Researcher: The binder covers the face of a thioredoxin, from an unclassified Bacteroidota, that surrounds its two-cysteine motif: a tryptophan-bearing loop, the following helix and several neighbouring segments.

The target sequence is: MEVISLTESTFDDNIKSGIVLVDFWAKWCMPCRIQSPIIEKVSTEMVGKASVFKLDIDKNPSIADRFNIQSIPTIIIFKDGKPIGQFVGITEKADIVSAIEKLSSNKLL

The starting design, a 77-residue minibinder, is: ESAYEEDEEEYDRMLEMLEKQGITDEDIEKIFEEQEEDMEEYRRKGSNNPRRRRIFRREERKFMLFMAVFRRRRRRR

This is the structural model for those sequences.
Amino acid sequence: MEVISLTESTFDDNIKSGIVLVDFWAKWCMPCRIQSPIIEKVSTEMVGKASVFKLDIDKNPSIADRFNIQSIPTIIIFKDGKPIGQFVGITEKADIVSAIEKLSSNKLL
Amino acid sequence: ESAYEEDEEEYDRMLEMLEKQGITDEDIEKIFEEQEEDMEEYRRKGSNNPRRRRIFRREERKFMLFMAVFRRRRRRR
């Protein structure tokens, strides 16, 4: 149920293959509190289709700087280590799941 | 043209999503208390990262406005 938090030392290994979603957030971010339960539901629904993680920009500023995070929450979707999509601001589960499912379907063809 | 119109739409969206999650008005007030504690902890620690400081100040302003709007609208509901 709980979404795994990435750190600077675990980030690259966890995004390098497959479809990976990372939720960039911070404790002091009110919209992030709204986004978090949505990300947990996405993680549960997408088991076997995508890996879902979160990254605390307060604790891992070098990762946030690398991806030029200027607003939170921000969701970045990676495919085989490359960022292929982004949502800025609070994003509904349906939009996130739809994006992931399209990537999974294209992979099967 | 008004900055308040854009902020108000964001606040309406946030409130709508909280309602979809089954979070009551009383739960939201508790979240405000936790949010204020977390922001105070960040301020006490300080930060040398200009990007994080800038993001924090923007979120602080948005939160204060959200809290004020939520409480005003709660009285009207």

Modeller: All the structures and outcomes here are computed, and none has been checked by experiment. Each variant is compared with the working design, the best one so far.

Researcher: What does F32W/N49A/F56K/E59R do to the starting binder?

Modeller: It is predicted to impair binding severely. Originally the binder's Phe32 rests on target Met30, Phe56 and Glu59 lie against target Trp28, and Asn49 only grazes the surface. The model cannot place the variant reliably, so there are no new contacts to read and no single mutation to blame.

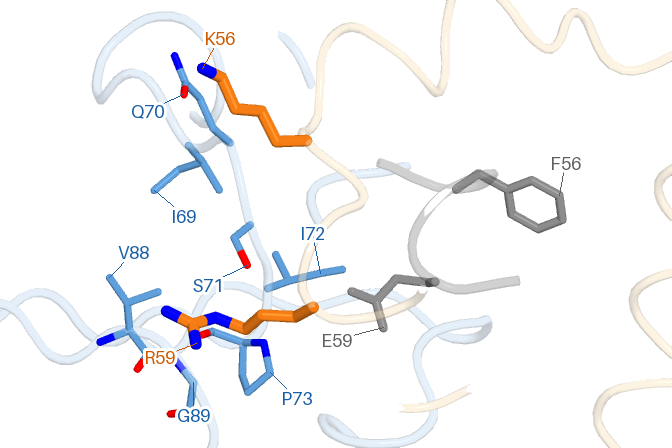
E59R and F56K laid onto the earlier pose near target Gln70, Ser71 and Ile72, with old side chains gray, new ones orange and target residues blue. Throughout, dashed lines are the polar contacts of just the one model drawn; the text goes by what most predictions agree on, which may be fewer bonds.

Researcher: And I31L alone?

Modeller: Predicted affinity is about the same. Leucine covers target Met30 as isoleucine does, suggesting that either hydrophobic shape fits this spot on the binder's second helix. Ile31 stays.

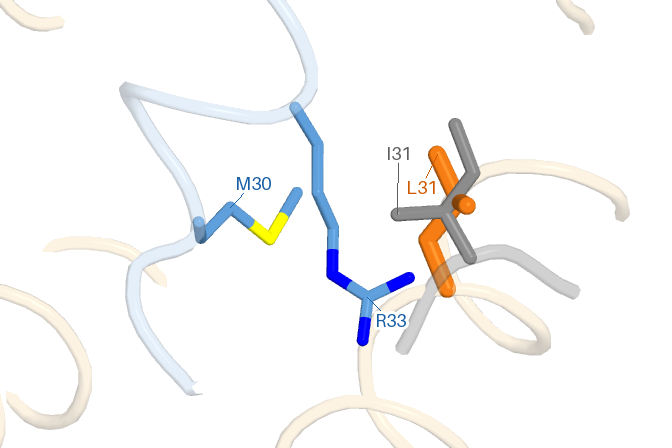
I31L beside target Met30 and Arg33.

Researcher: What about Q35E, on the same helix?

Modeller: Predicted affinity decreases. The binder's Gln35 sits against target Trp28 and Met30, hydrogen bonding to Arg33 and the Trp28 backbone. Glutamate forms a salt bridge with Arg33 and bonds to the backbone of Cys29 and Met30 instead. That looks attractive, but stripping water from a charge between nonpolar side chains may cost more than those bonds repay.

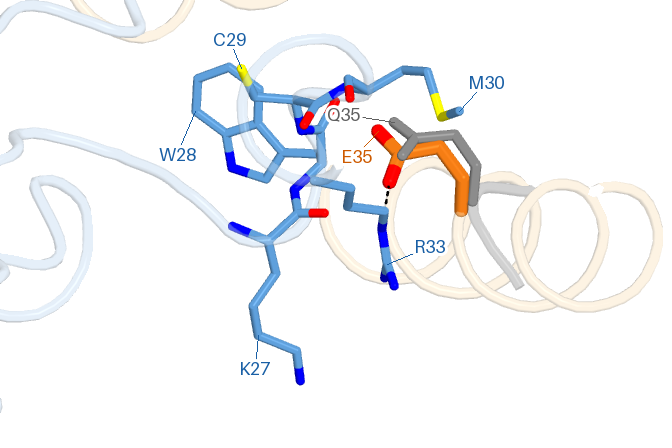
Q35E among target Trp28, Cys29, Met30 and Arg33.

Researcher: How does M17H/F56W/E59K/F66L fare?

Modeller: It is far less likely to bind, by the model, which finds no dependable placement for it. In the working design, Met17 meets target Ile90 and Glu92, Phe56 and Glu59 meet Trp28, and Phe66 meets Met30. Several patches change together, so their effects cannot be separated.

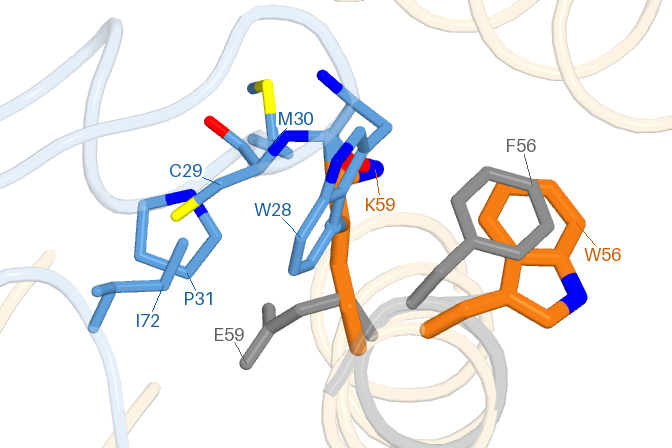
E59K and F56W near target Trp28, Cys29, Met30 and Ile72.

Researcher: And R52Y/F56Y/E59Q/F63M, all on the third helix?

Modeller: This is predicted to diminish binding greatly. Tyr52 trades arginine's salt bridge with target Asp58 for packing and a backbone hydrogen bond at Ile57. Tyr56 and Gln59 still touch target Trp28, with Gln59 also reaching Cys29, Pro31 and the Ile72 backbone, while Met63 stays on Met30. Elsewhere the binder's Met17 leaves target Ile90 and its Ile55 leaves Ile57, but this mix of gains and losses does not readily explain the drop.

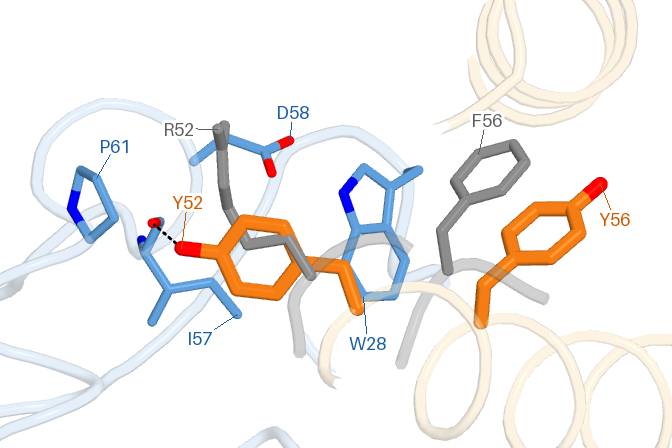
R52Y and F56Y near target Trp28, Ile57, Asp58 and Pro61.

Researcher: What happens with Q35V?

Modeller: Predicted affinity increases, and this becomes the working design. Valine gives up glutamine's hydrogen bonds and simply nestles against target Trp28, Met30 and Arg33. Taken with the glutamate result, this suggests the site prefers a compact nonpolar group to a polar one, even when the polar one finds partners.

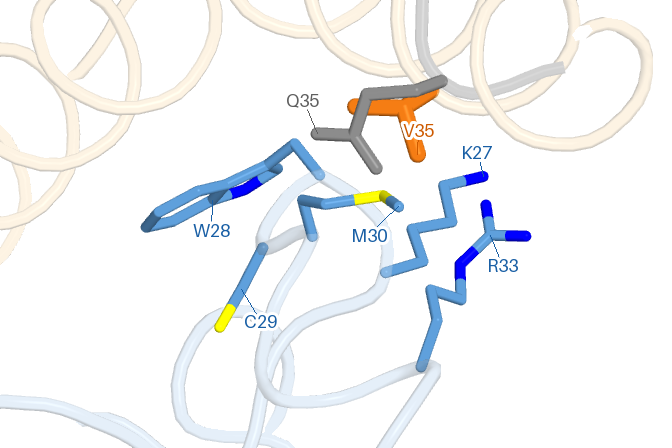
Q35V among target Trp28, Met30 and Arg33.

Researcher: With Val35 in place, what does F56R do?

Modeller: The model predicts a steep fall in affinity. Arginine still lies on target Trp28, but a flexible, charged chain is probably a poor substitute for phenylalanine's nonpolar ring. Other contacts disappear too: the binder's Asp38 leaves Trp28, Met14 leaves target Ile34, and Arg13 loses its hydrogen bond to the Ile90 backbone. Phe56 may therefore help seat the whole binder.

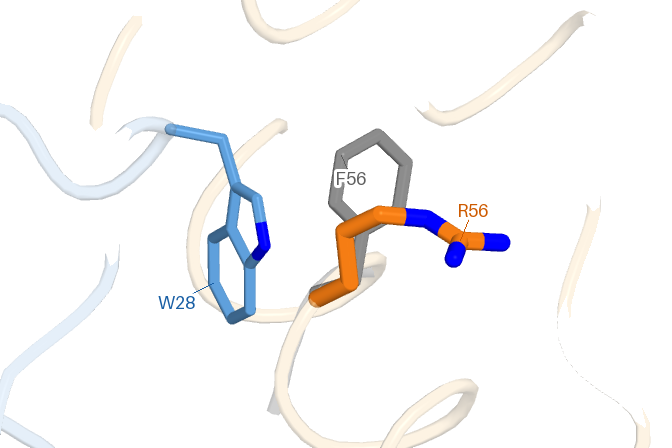
F56R next to target Trp28.

Researcher: And its neighbour, I55Q?

Modeller: That is predicted to impair binding. The binder's Ile55 fits among target Trp28, Ile57, Gln70 and Ile72. Glutamine keeps Trp28 and hydrogen bonds to the backbone of Ile69 and Gln70, but no longer packs against Ile57 or Ile72. The binder's Glu41 also loses its salt bridge to target Lys27. The new bonds apparently cannot make up for the hydrophobic filling.

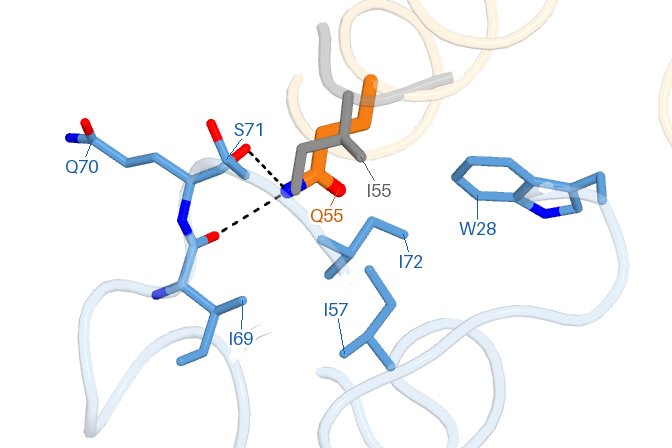
I55Q among target Trp28, Ile57, Ile69, Gln70 and Ile72.

Researcher: What comes of K20W/I55K/F56W/E59V?

Modeller: Predicted affinity decreases sharply, and the binder shifts on the target. Lys55 retains only target Trp28 from isoleucine's pocket, and Val59 stays on that ring, but Trp56 leaves it and merely brushes Lys27. Trp20 loses lysine's faint touch on target Glu92. The binder's Ile31 and Phe32 also come off target Met30. Disturbed packing around Trp28 is a plausible cause, though no mutation is isolated.

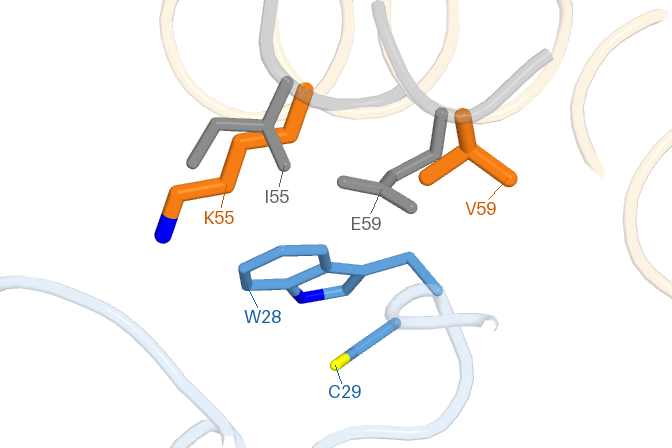
I55K and E59V near target Trp28 and Cys29, with the old binder laid onto the new pose.

Researcher: What about R52L?

Modeller: It is predicted to boost binding, so Leu52 joins Val35 in the working design. Arginine offers target Asp58 a salt bridge and a backbone hydrogen bond, whereas leucine lies across Ile57, Asp58 and Pro61. The binder's Asn49 also settles on Pro61, and Arg51 on target Ala64. Covering this partly nonpolar patch seems worth more than the ion pair.

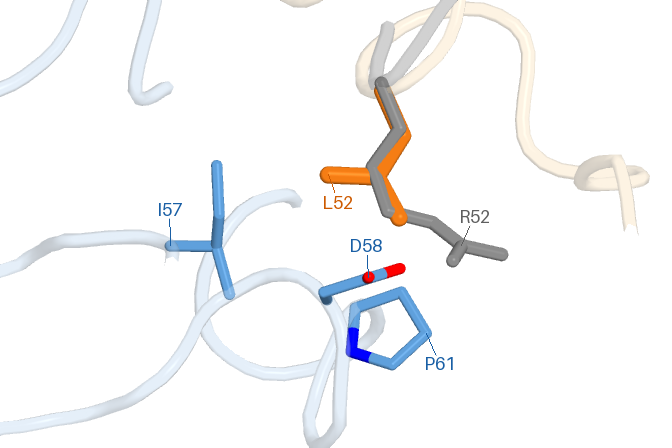
R52L beside target Ile57, Asp58 and Pro61.

Researcher: Does R58H matter?

Modeller: Predicted binding hardly changes. In the working design, the binder's Arg58 only skims target Gln70 and Ser71, and histidine makes no lasting contact, so there seems little to lose. Arg58 is retained.

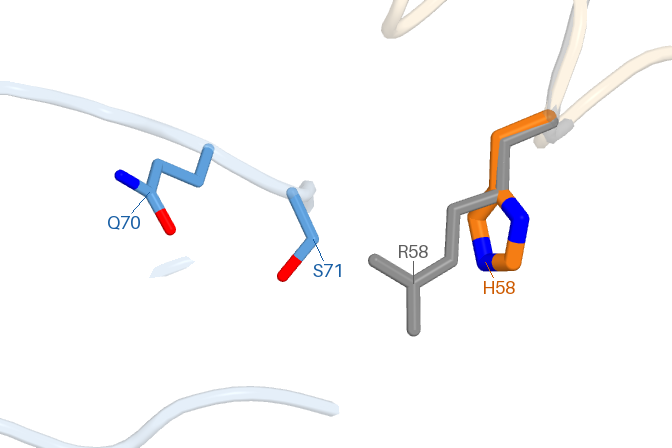
R58H near target Gln70 and Ser71.

Researcher: And M14Q, on the first helix?

Modeller: The model rates it about as likely to bind as the working design. Glutamine keeps methionine's contacts with target Ile34 and Ile90 while dropping Pro31, which suggests that last contact is dispensable. Met14 stays for now.

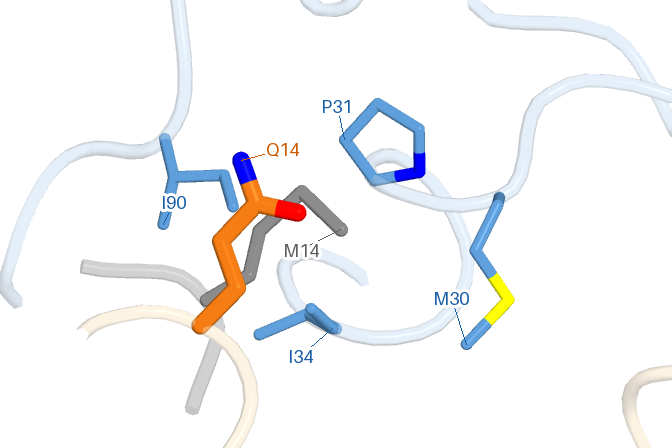
M14Q near target Pro31, Ile34 and Ile90.

Researcher: How about K20L/R51E/I55L/F66K?

Modeller: Together they are predicted to diminish binding. Leu20 loses lysine's salt bridge to target Glu92. Arg51 pairs with target Asp65 and hydrogen bonds to Asn68 and the Ile69 backbone, whereas Glu51 barely reaches Asp65, whose charge it shares. Leu55 touches only target Gln70 and Ser71, leaving Trp28 and the isoleucines, and Lys66 scarcely meets Met30, where phenylalanine packs. Any of these losses could contribute.

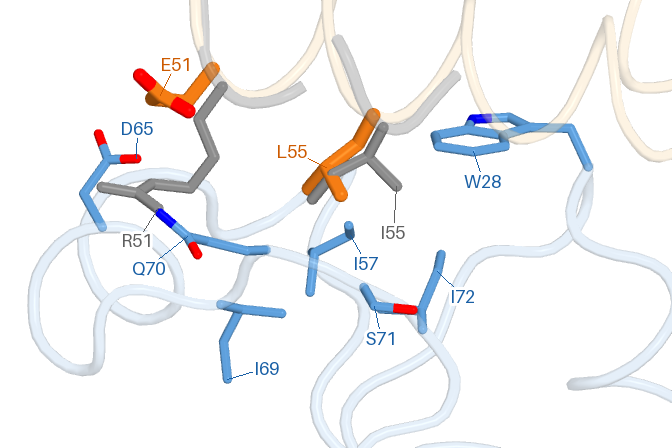
I55L and R51E near target Trp28, Ile57, Asp65, Gln70 and Ser71.

Researcher: What does Y42F do?

Modeller: It leaves predicted affinity essentially level. Both rings rest against target Trp28 and Asp58, so the tyrosine hydroxyl appears to add little. The working design is unchanged.

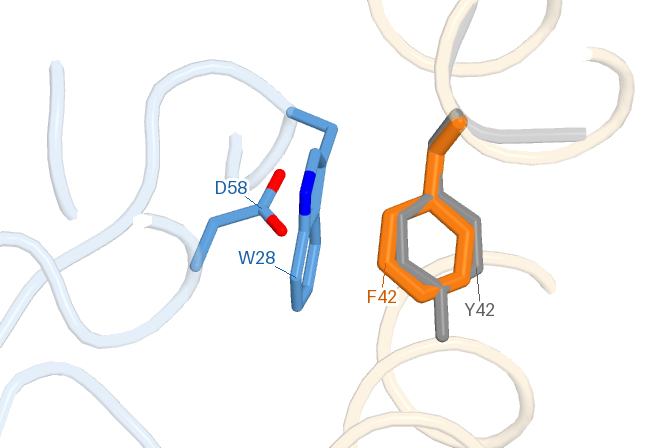
Y42F beside target Trp28 and Asp58.

Researcher: And M14I/L18D/K20R/Y42T?

Modeller: That variant is less likely to bind, by the model. Ile14 keeps target Ile34 and Ile90 but not Pro31, and Arg20 preserves the salt bridge to Glu92. Asp18, however, nearly loses leucine's contact with target Ile34, and Thr42 keeps Trp28 but cannot reach Asp58. The binder's Gln21 also loses its bond to the Ile34 backbone. A charge beside that isoleucine and the missing ring are likely suspects, though neither is tried alone.

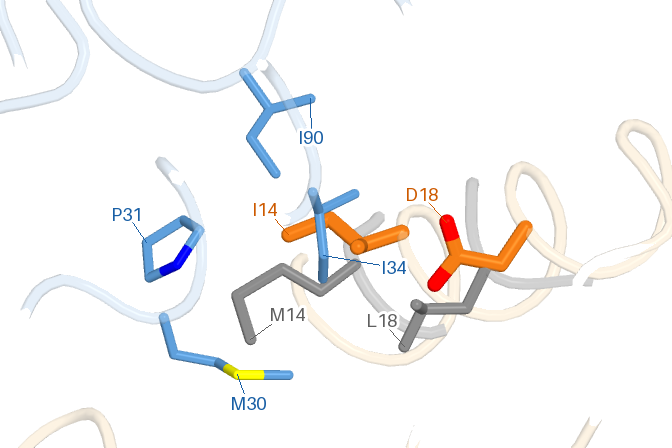
M14I and L18D near target Pro31, Ile34 and Ile90.

Researcher: What is the effect of R13I?

Modeller: No appreciable change in binding is predicted. The binder's Arg13 leans on target Ile90, while isoleucine has no stable partner. Elsewhere Val35 slips off target Trp28 and Glu59 gains Cys29. The arginine's contact seems peripheral, and the mutation is not carried forward.

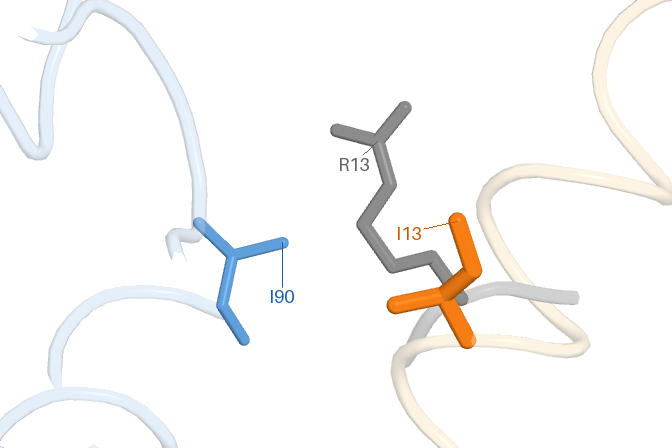
R13I near target Ile90.

Researcher: What about E9R/M14Q/D38S/Y42F?

Modeller: This combination is predicted to improve binding and becomes the working design. Position 9 stays clear of the target, Gln14 keeps target Ile34 and Ile90, and Phe42 keeps Trp28 and Asp58. Ser38 still sits against target Lys27 and Trp28 but gives up aspartate's salt bridges to Lys27 and Arg33. The binder's Ile31 gains target Arg33, and Glu59 gains Cys29. Since M14Q and Y42F are each neutral alone, the benefit may come from D38S, E9R or the combination; the contacts do not settle it.

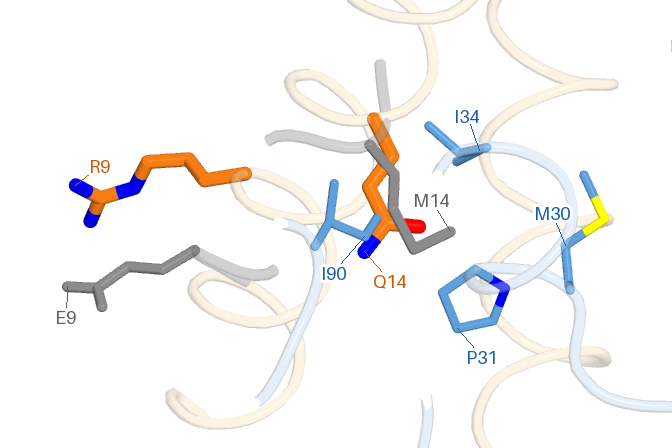
M14Q and E9R, with target Met30, Pro31, Ile34 and Ile90.

Researcher: And D7E?

Modeller: Predicted affinity holds steady. Neither acid makes a persistent target contact from this early position on the first helix, so Asp7 remains.

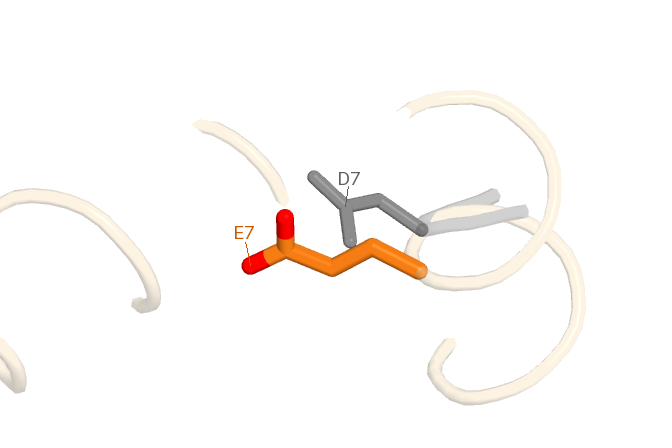
D7E, with no target residue close enough to be drawn.

Researcher: Which design comes out best overall?

Modeller: The one carrying E9R/M14Q/Q35V/D38S/Y42F/R52L. By the model it is far more likely to bind than the start, and its interface is predicted with confidence.

Its sequence is: ESAYEEDEREYDRQLEMLEKQGITDEDIEKIFEEVEESMEEFRRKGSNNPRLRRIFRREERKFMLFMAVFRRRRRRR

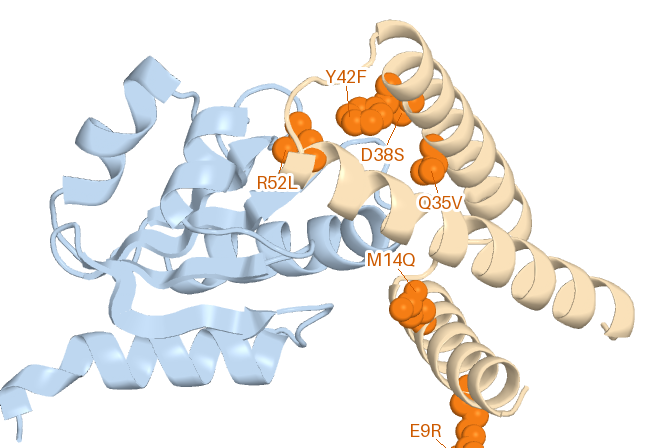
The final complex, with the target pale blue, the binder pale orange and side chains that differ from the start as orange spheres.

Researcher: So what does this target want from a binder?

Modeller: The predictions favor nonpolar cover for target Trp28 and Met30. On the binder, compact Val35 spans both, Phe56 and an aromatic ring at 42 lie on Trp28, and Ile55 fills the space between Trp28, Ile57 and Ile72. Phenylalanines 32, 63 and 66 surround Met30, along with isoleucine or leucine at 31. Leucine is favored at 52, over target Ile57 and Pro61.

Around that core, the binder's Met17 and Leu18 cover target Ile34 and Arg51 pairs with target Asp65, though these are changed only in combinations. Positions 7, 13, 14 and 58 tolerate the substitutions tried.

The predictions argue against a negative charge at 35, a polar side chain at 55 and arginine at 56; every variant that replaces Phe56 fares far worse, although only one isolates it. Above all, they caution against giving up close hydrophobic packing on this surface for extra hydrogen bonds or salt bridges.